Nanobody design against Naegleria Enhancer of rudimentary homolog

Target, Enhancer of rudimentary homolog from Naegleria: MSKGHSILLVQFEKSAQSRTYFDYESVSEMADGVCKLFERSLKKINSSKSKVQYSVADLHDWIDRLTDITCLTFKDAAYIPHDRDWIKKTVYNHLKKTVEKANKSNNNNN

Starting nanobody, numbered sequentially along its chain: QVQLVESGGGPVEAGGSLRLSCAASGRIDSDYNLAWFRQAPGKEREFLSVLFLGDGSTSIADSVKGRFTMSRDPAKITVYLQMNGLKPEDTAVYYCAATKRFGGSGTGSSDLYDDWGQGTQVTVSS

Folding the sequences together gives this model.
Amino acid sequence: MSKGHSILLVQFEKSAQSRTYFDYESVSEMADGVCKLFERSLKKINSSKSKVQYSVADLHDWIDRLTDITCLTFKDAAYIPHDRDWIKKTVYNHLKKTVEKANKSNNNNN
Amino acid sequence: QVQLVESGGGPVEAGGSLRLSCAASGRIDSDYNLAWFRQAPGKEREFLSVLFLGDGSTSIADSVKGRFTMSRDPAKITVYLQMNGLKPEDTAVYYCAATKRFGGSGTGSSDLYDDWGQGTQVTVSS
Repeated sequence: MSKGHSILLVQFEKSAQSRTYFDYESVSEMADGVCKLFERSLKKINSSKSKVQYSVADLHDWIDRLTDITCLTFKDAAYIPHDRDWIKKTVYNHLKKTVEKANKSNNNNN
Repeated sequence: QVQLVESGGGPVEAGGSLRLSCAASGRIDSDYNLAWFRQAPGKEREFLSVLFLGDGSTSIADSVKGRFTMSRDPAKITVYLQMNGLKPEDTAVYYCAATKRFGGSGTGSSDLYDDWGQGTQVTVSS
């Protein structure tokens, strides 16, 4: 089992039938996965738009509206549980890296 | 809905220092990112630095790392760009910009920013 392997447990709605999980090879991939899930929900509302733009508050509010969310990260032959607040912080750090990457790409493209 | 006013530009000798200020007002909150860009004549806008109001962290472009630093005044929404070791090639109009957005793929750097100041001229003489 690779270091940083992550299992995201999500209950989208009040019904237990909305429970599911996603597994990722890293915390970074898990954070990207959460962003992608939110972005898909925005595309359903704005299906005519090719790009989705949002604030960190929008994403955090969406995470808070999920009935349940937990992330398990693999370390030393065990999975360590992380709560909603850890996930929100981890996703924010991921978003900052995407902004930094976009800014760097702009400076290098001539 | 965010107003940005840059100040602190002007002429400076090579090797000198300047501190630029950007006073932000209007409907600005901790979800905003504030950035410095510059544009030299005949060139595209160049990203210099960003400050994330959410946690106060900063990121700076490799081209100016070690010479420029970005900071803020938490009592007022004012951000600064400290520029040391200035060179003639730093001559440009310096812009402050603000955004709440985290875009998906295909979003260019300057396209992320919704609100821009009018800029302040920095002229570095040899």

All structures and binding effects described here were computed, and would need experiments to confirm them.

Design 1. Asp55Tyr, in CDR2 of the starting nanobody, made the modelled interaction much weaker. Asp55 had rested against target Tyr92 and formed a salt bridge with target Lys96, whereas the mutant could not be placed reliably. A bulky, neutral ring cannot supply that charge pairing, which may explain the loss.

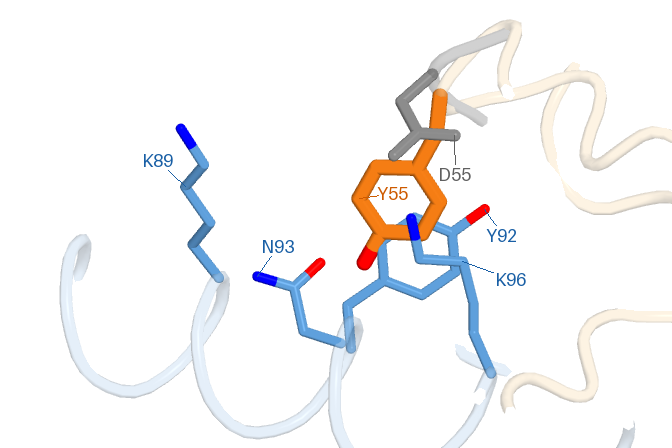
Asp55Tyr overlaid on the parent's pose near target Tyr92 and Lys96, with the old side chain gray, the new one orange and target residues blue. Only one of the repeated predictions is pictured each time, with dashes for its possible hydrogen bonds; the discussion ignores those that don't recur across predictions.

Design 2. Asp31Leu in CDR1 and Lys100Tyr in CDR3 gave a much poorer predicted binder. Asp31 had grazed target Val56 and Ala57, and Lys100 the target stretch from Tyr54 to Val56. Replacing both charges with more hydrophobic groups left no dependable binding pose, and their effects could not be separated.

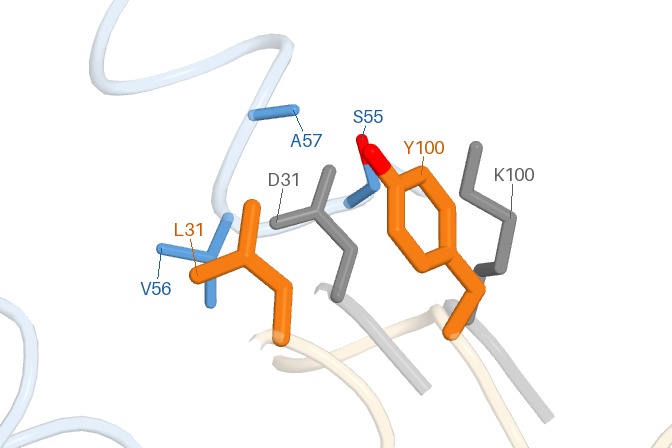
Asp31Leu and Lys100Tyr beside target Ser55, Val56 and Ala57.

Design 3. With Asp31Asn alone, the modelled interaction became weaker and the pose uncertain. Asparagine keeps roughly the shape of aspartate, so the negative charge may have mattered, although the parent's faint contacts with target Val56 and Ala57 did not show why.

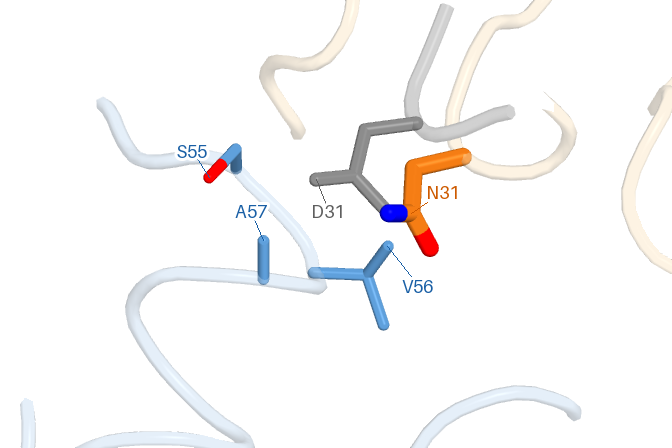
Asp31Asn beside target Ser55, Val56 and Ala57.

Design 4. Pairing Gly54Asp in CDR2 with Gly106Ser in CDR3 weakened the modelled interaction greatly. Gly54 had only brushed target Tyr92, and Gly106 had no lasting contact. The mutant had no reliable pose, perhaps because one of the loops needed glycine's small size or backbone freedom.

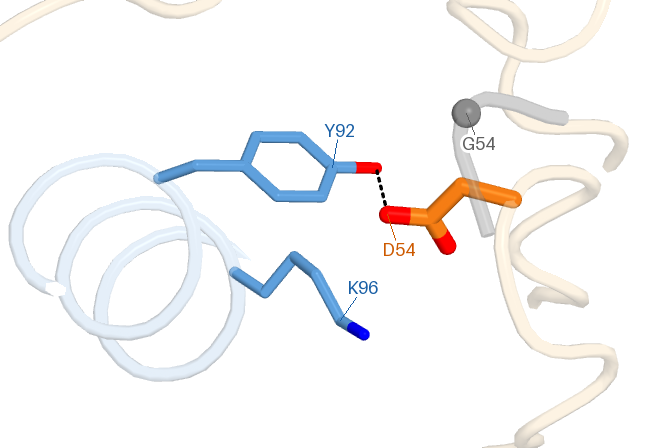
Gly54Asp near target Tyr92 and Lys96.

Design 5. Phe52Leu in CDR2 with Arg101Leu in CDR3 produced a far poorer predicted binder. Phe52 had lain against target Lys96 and Val99, while Arg101 had packed against and hydrogen-bonded to target Gln53. Leucine offers neither a flat ring nor a polar tip, and either loss might explain why no convincing pose emerged.

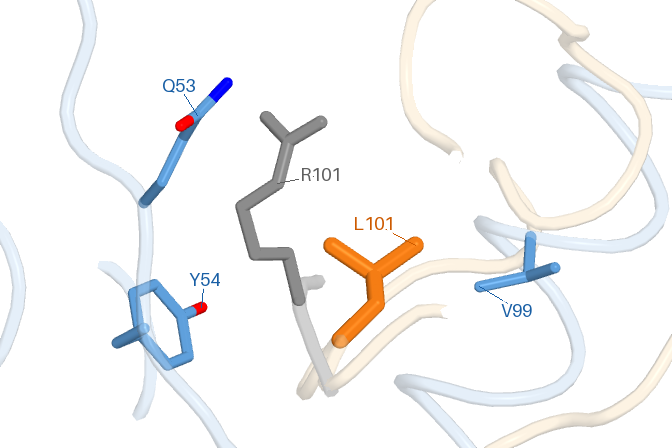
Arg101Leu overlaid on the parent's pose, with target Gln53, Tyr54 and Val99.

Design 6. Gly54Asp, now combined with Thr107Tyr in CDR3, made the modelled interaction much weaker. Gly54 and Thr107 had just reached target Tyr92 and Ala102, respectively, and the mutant could not be positioned with confidence. Shared with design 4, Gly54Asp was a plausible cause, but it was never tested alone.

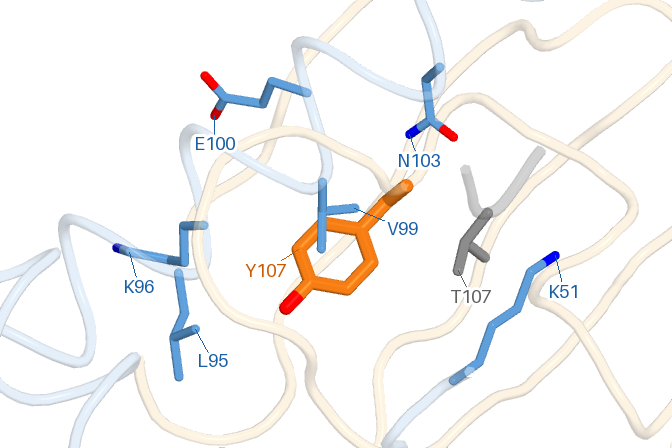
Thr107Tyr overlaid on the parent's pose, with target Lys51, Val99 and Asn103.

Design 7. Phe102Leu in CDR3 gave a better predicted binder, which replaced the starting nanobody as the parent. Leucine kept the backbone hydrogen bond to target Tyr54 and the hydrophobic contacts with target Tyr92, Leu95 and Val99, but gave up Ser55 and Val56. Binder Ser105 gained packing against target Lys51 and hydrogen bonds to Val52 and Gln53, while binder Phe52 lost target Val99. The smaller side chain may have let CDR3 settle along the target loop.

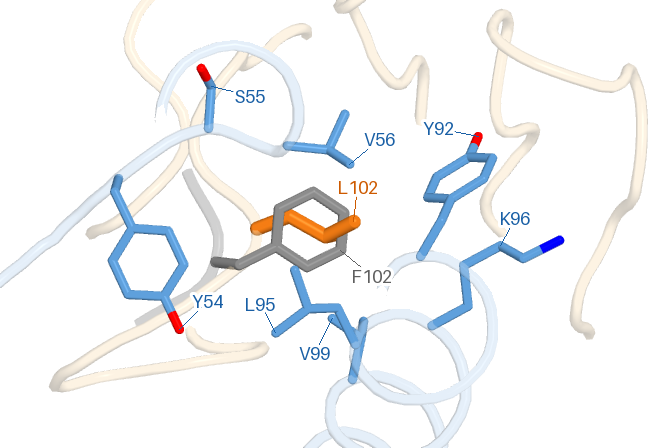
Phe102Leu among target Tyr54, Val56, Tyr92, Leu95 and Val99.

Design 8. Leu102Tyr weakened the modelled interaction. Tyrosine retained the backbone bond to target Tyr54 and contact with Leu95, but exchanged Tyr92 and Val99 for Ser55 and Val56. Binder Ser105 also lost its hydrogen bond to target Gln53. A rigid ring with a polar tip apparently fitted this hydrophobic patch less well than leucine.

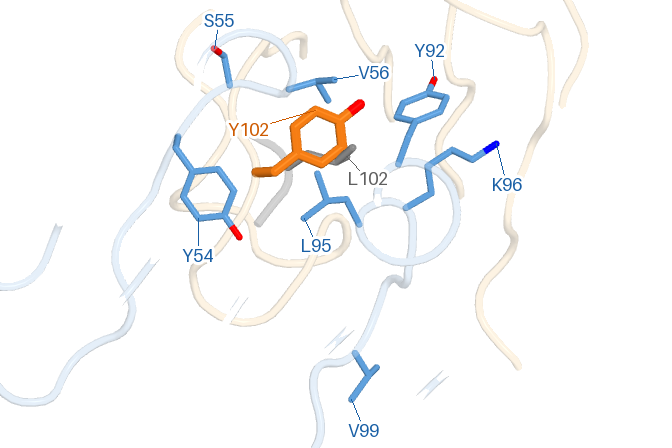
Leu102Tyr among target Ser55, Val56, Tyr92, Leu95 and Val99.

Design 9. The design carrying Gly54Ser in CDR2 and Ser105Val in CDR3 was a much poorer predicted binder. Ser105 had lain along target Lys51 to Gln53, pairing backbones with Val52, while Gly54 had skimmed target Tyr92. No trustworthy pose remained. Branched valine may have disturbed the pairing, though losing the glycine could equally have been responsible.

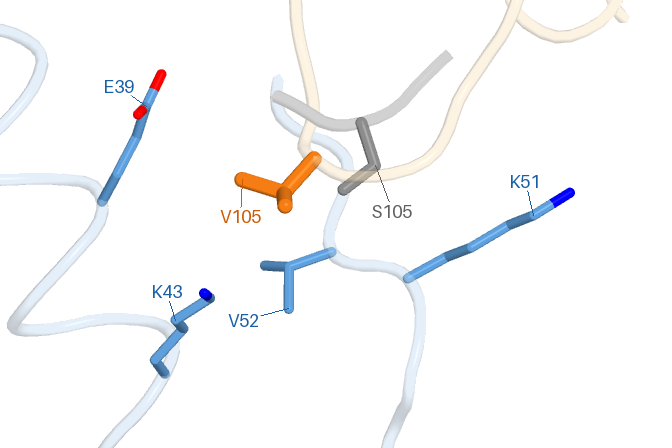
Ser105Val near target Glu39, Lys43, Lys51 and Val52.

Design 10. Lys100Asn and Leu102Met, both in CDR3, strengthened the modelled interaction, and this design became the parent. Asn100 packed against target Ser55, which lysine had only grazed. Met102 kept leucine's contacts and added target Val56 and Lys96, as might suit a flexible chain filling an uneven surface. Binder Phe52 regained target Val99 as binder Thr107 lost it, and binder Asp55 added packing against target Lys96. Neither mutation could be credited alone.

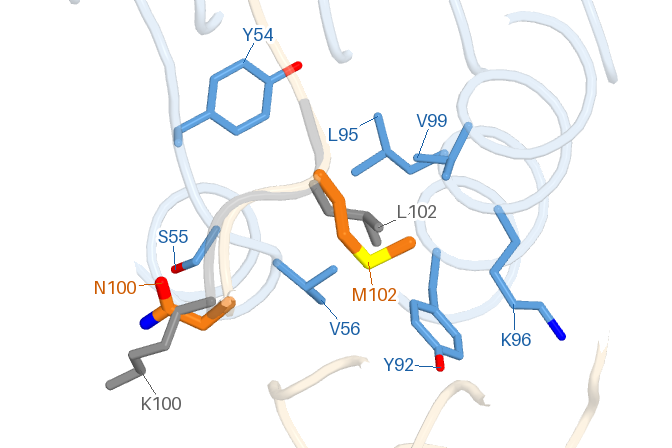
Lys100Asn and Leu102Met with target Ser55, Val56, Tyr92, Leu95 and Lys96.

Design 11. After Asn100Val, the modelled interaction was far weaker. The contact with target Ser55 disappeared, valine found no stable partner, and the nanobody adopted a different pose. Both lysine and asparagine are polar and unbranched near the backbone, so either property may have mattered here.

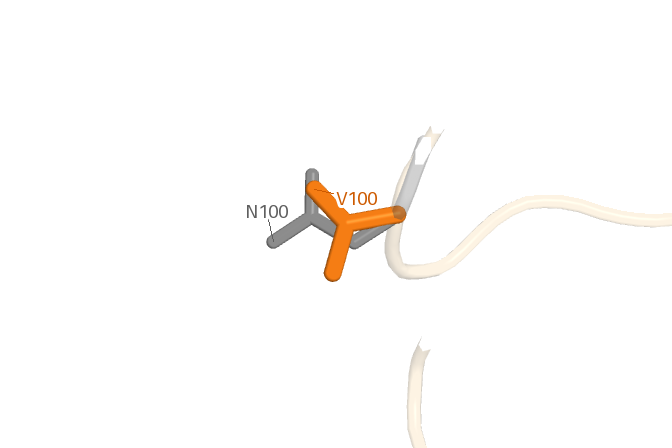
Asn100Val with the parent overlaid on the new pose and no target residue close enough to draw.

Design 12. Thr107Ile in CDR3 made a much poorer predicted binder. Threonine had hardly touched target Ala102, whereas isoleucine packed against target Val99, and binder Asp55 and Ser105 gained hydrogen bonds. Binder Phe47 also reached Val99 but lost its backbone hydrogen bond to target Asn107, while binder Phe52 and Asp31 lost target Val99 and Ala57, respectively. These mixed changes did not readily explain so large a decline.

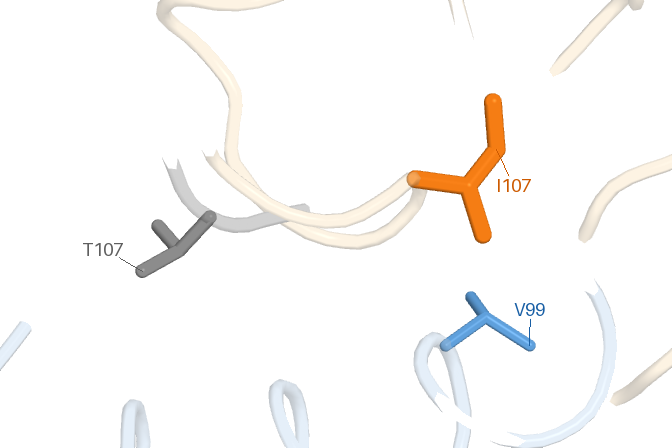
Thr107Ile beside target Val99, with the parent overlaid on the new pose.

Design 13. Met102Tyr left the modelled interaction weaker. The ring packed against target Tyr54 but lost Tyr92 and Lys96. New backbone hydrogen bonds formed at binder Arg45 and Gly104, while binder Asp31, Asp55 and Asn100 lost packing. As in design 8, tyrosine gave up target Tyr92, suggesting that this contact was worth keeping.

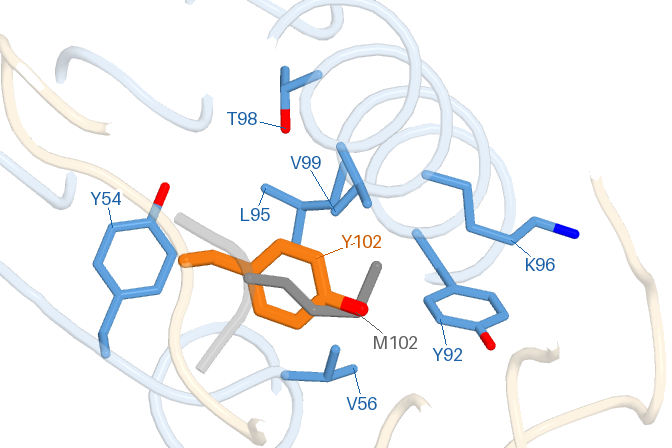
Met102Tyr among target Tyr54, Val56, Tyr92, Leu95 and Lys96.

Design 14. Together, the CDR2 mutations Val50Tyr and Ser59Ile yielded a poorer predicted binder. Val50 had brushed target Asn103, and Ser59 had rested on target Glu100. Both new side chains reached target Val99, with Ile59 keeping Glu100. Binder Thr107 gained target Val99 and Ala102, but binder Asp55 lost its packing against target Lys96. Extra hydrophobic bulk around Val99 may have shifted the fit unfavorably.

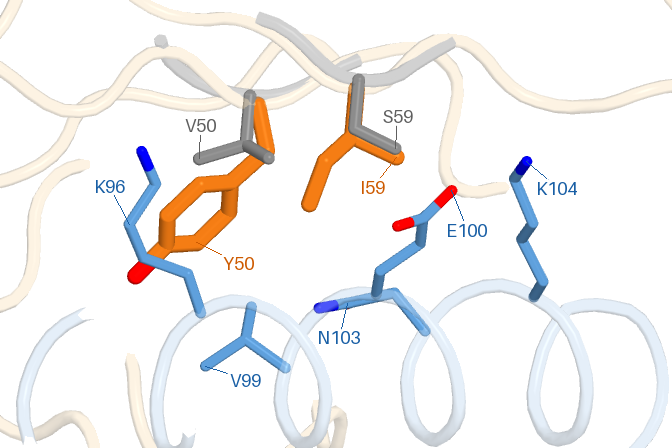
Val50Tyr and Ser59Ile near target Lys96, Val99, Glu100 and Asn103.

Design 15. Ser57Arg in CDR2 and Gly104Asp in CDR3 sharply weakened the modelled interaction, leaving no credible pose. Ser57 had hydrogen-bonded to target Lys96, and Gly104 had sat lightly against target Glu39 and Val52 to Tyr54. Each mutation introduced bulk and a like charge, arginine near Lys96 and aspartate near Glu39, so repulsion or crowding was plausible at either site.

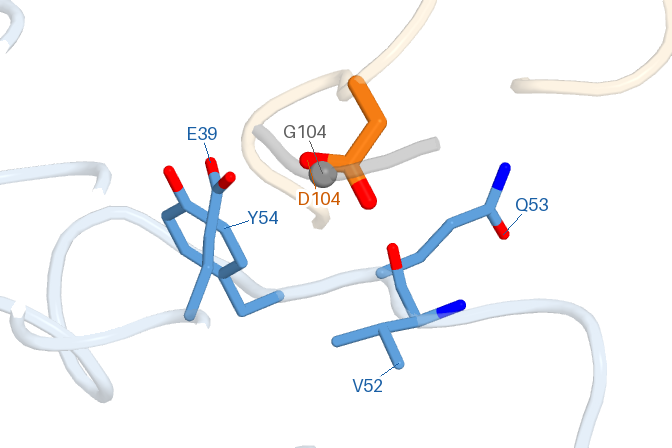
Gly104Asp overlaid on the parent's pose, with target Glu39, Val52, Gln53 and Tyr54.

Design 16. Arg101Thr and Tyr113Asn in CDR3 produced a better predicted binder, and both were kept. Thr101 still packed against target Gln53, but without arginine's hydrogen bond to it or contact with target Tyr54. Binder position 113 had no steady contact before or after. Binder Asp55 lost packing against target Lys96 while keeping the salt bridge, and Met102 lost target Val99. The contacts did not explain the gain, and neither mutation was tested alone.

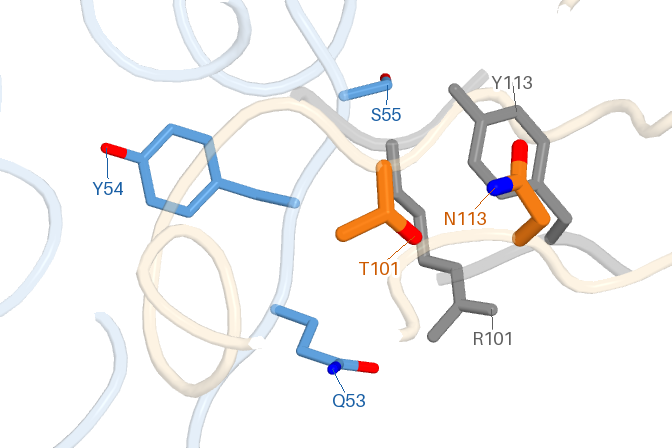
Arg101Thr and Tyr113Asn, with target Gln53, Tyr54 and Ser55.

Design 16 was the best overall and a far better predicted binder than the starting nanobody, with a confidently modelled interface. It carried Lys100Asn, Arg101Thr, Phe102Met and Tyr113Asn.

Final sequence: QVQLVESGGGPVEAGGSLRLSCAASGRIDSDYNLAWFRQAPGKEREFLSVLFLGDGSTSIADSVKGRFTMSRDPAKITVYLQMNGLKPEDTAVYYCAATNTMGGSGTGSSDLNDDWGQGTQVTVSS

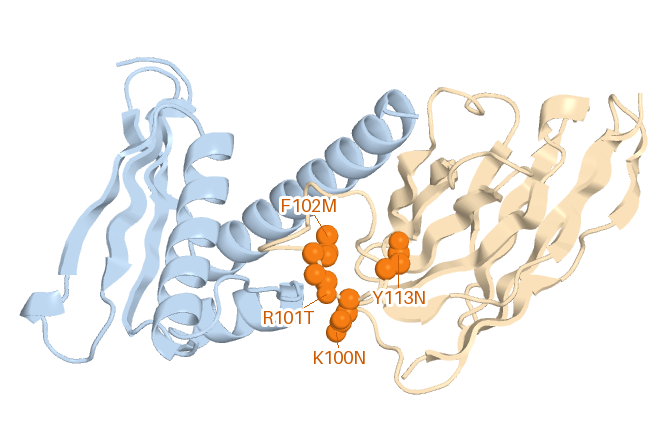
The whole final complex, with the target pale blue, the binder pale orange and side chains that differ from the start as orange spheres.

The predictions favored a binder whose CDR3 paired backbones with the target loop, through binder Met102 and Gly103 to target Tyr54 and binder Ser105 to target Val52. At binder position 102 they preferred a nonaromatic hydrophobic side chain, leucine or methionine, against target Tyr92 and Leu95. The best design had compact polar residues at 100 and 101, facing target Ser55 and Gln53, although both arrived alongside other mutations. Along the target helix it retained aromatic Phe52, acidic Asp55 and small, polar Ser57 around target Lys96, with framework Phe47 against target Asn103 and Asn107.

The predictions disfavored tyrosine at binder position 55 or 102, valine at 100, isoleucine at 107 and removal of the charge at 31. Paired mutations also argued, less directly, against replacing binder Gly54 or Gly104. Adding hydrophobic bulk around target Val99 from binder positions 50, 59 and 107 brought new contacts but weaker predicted binding.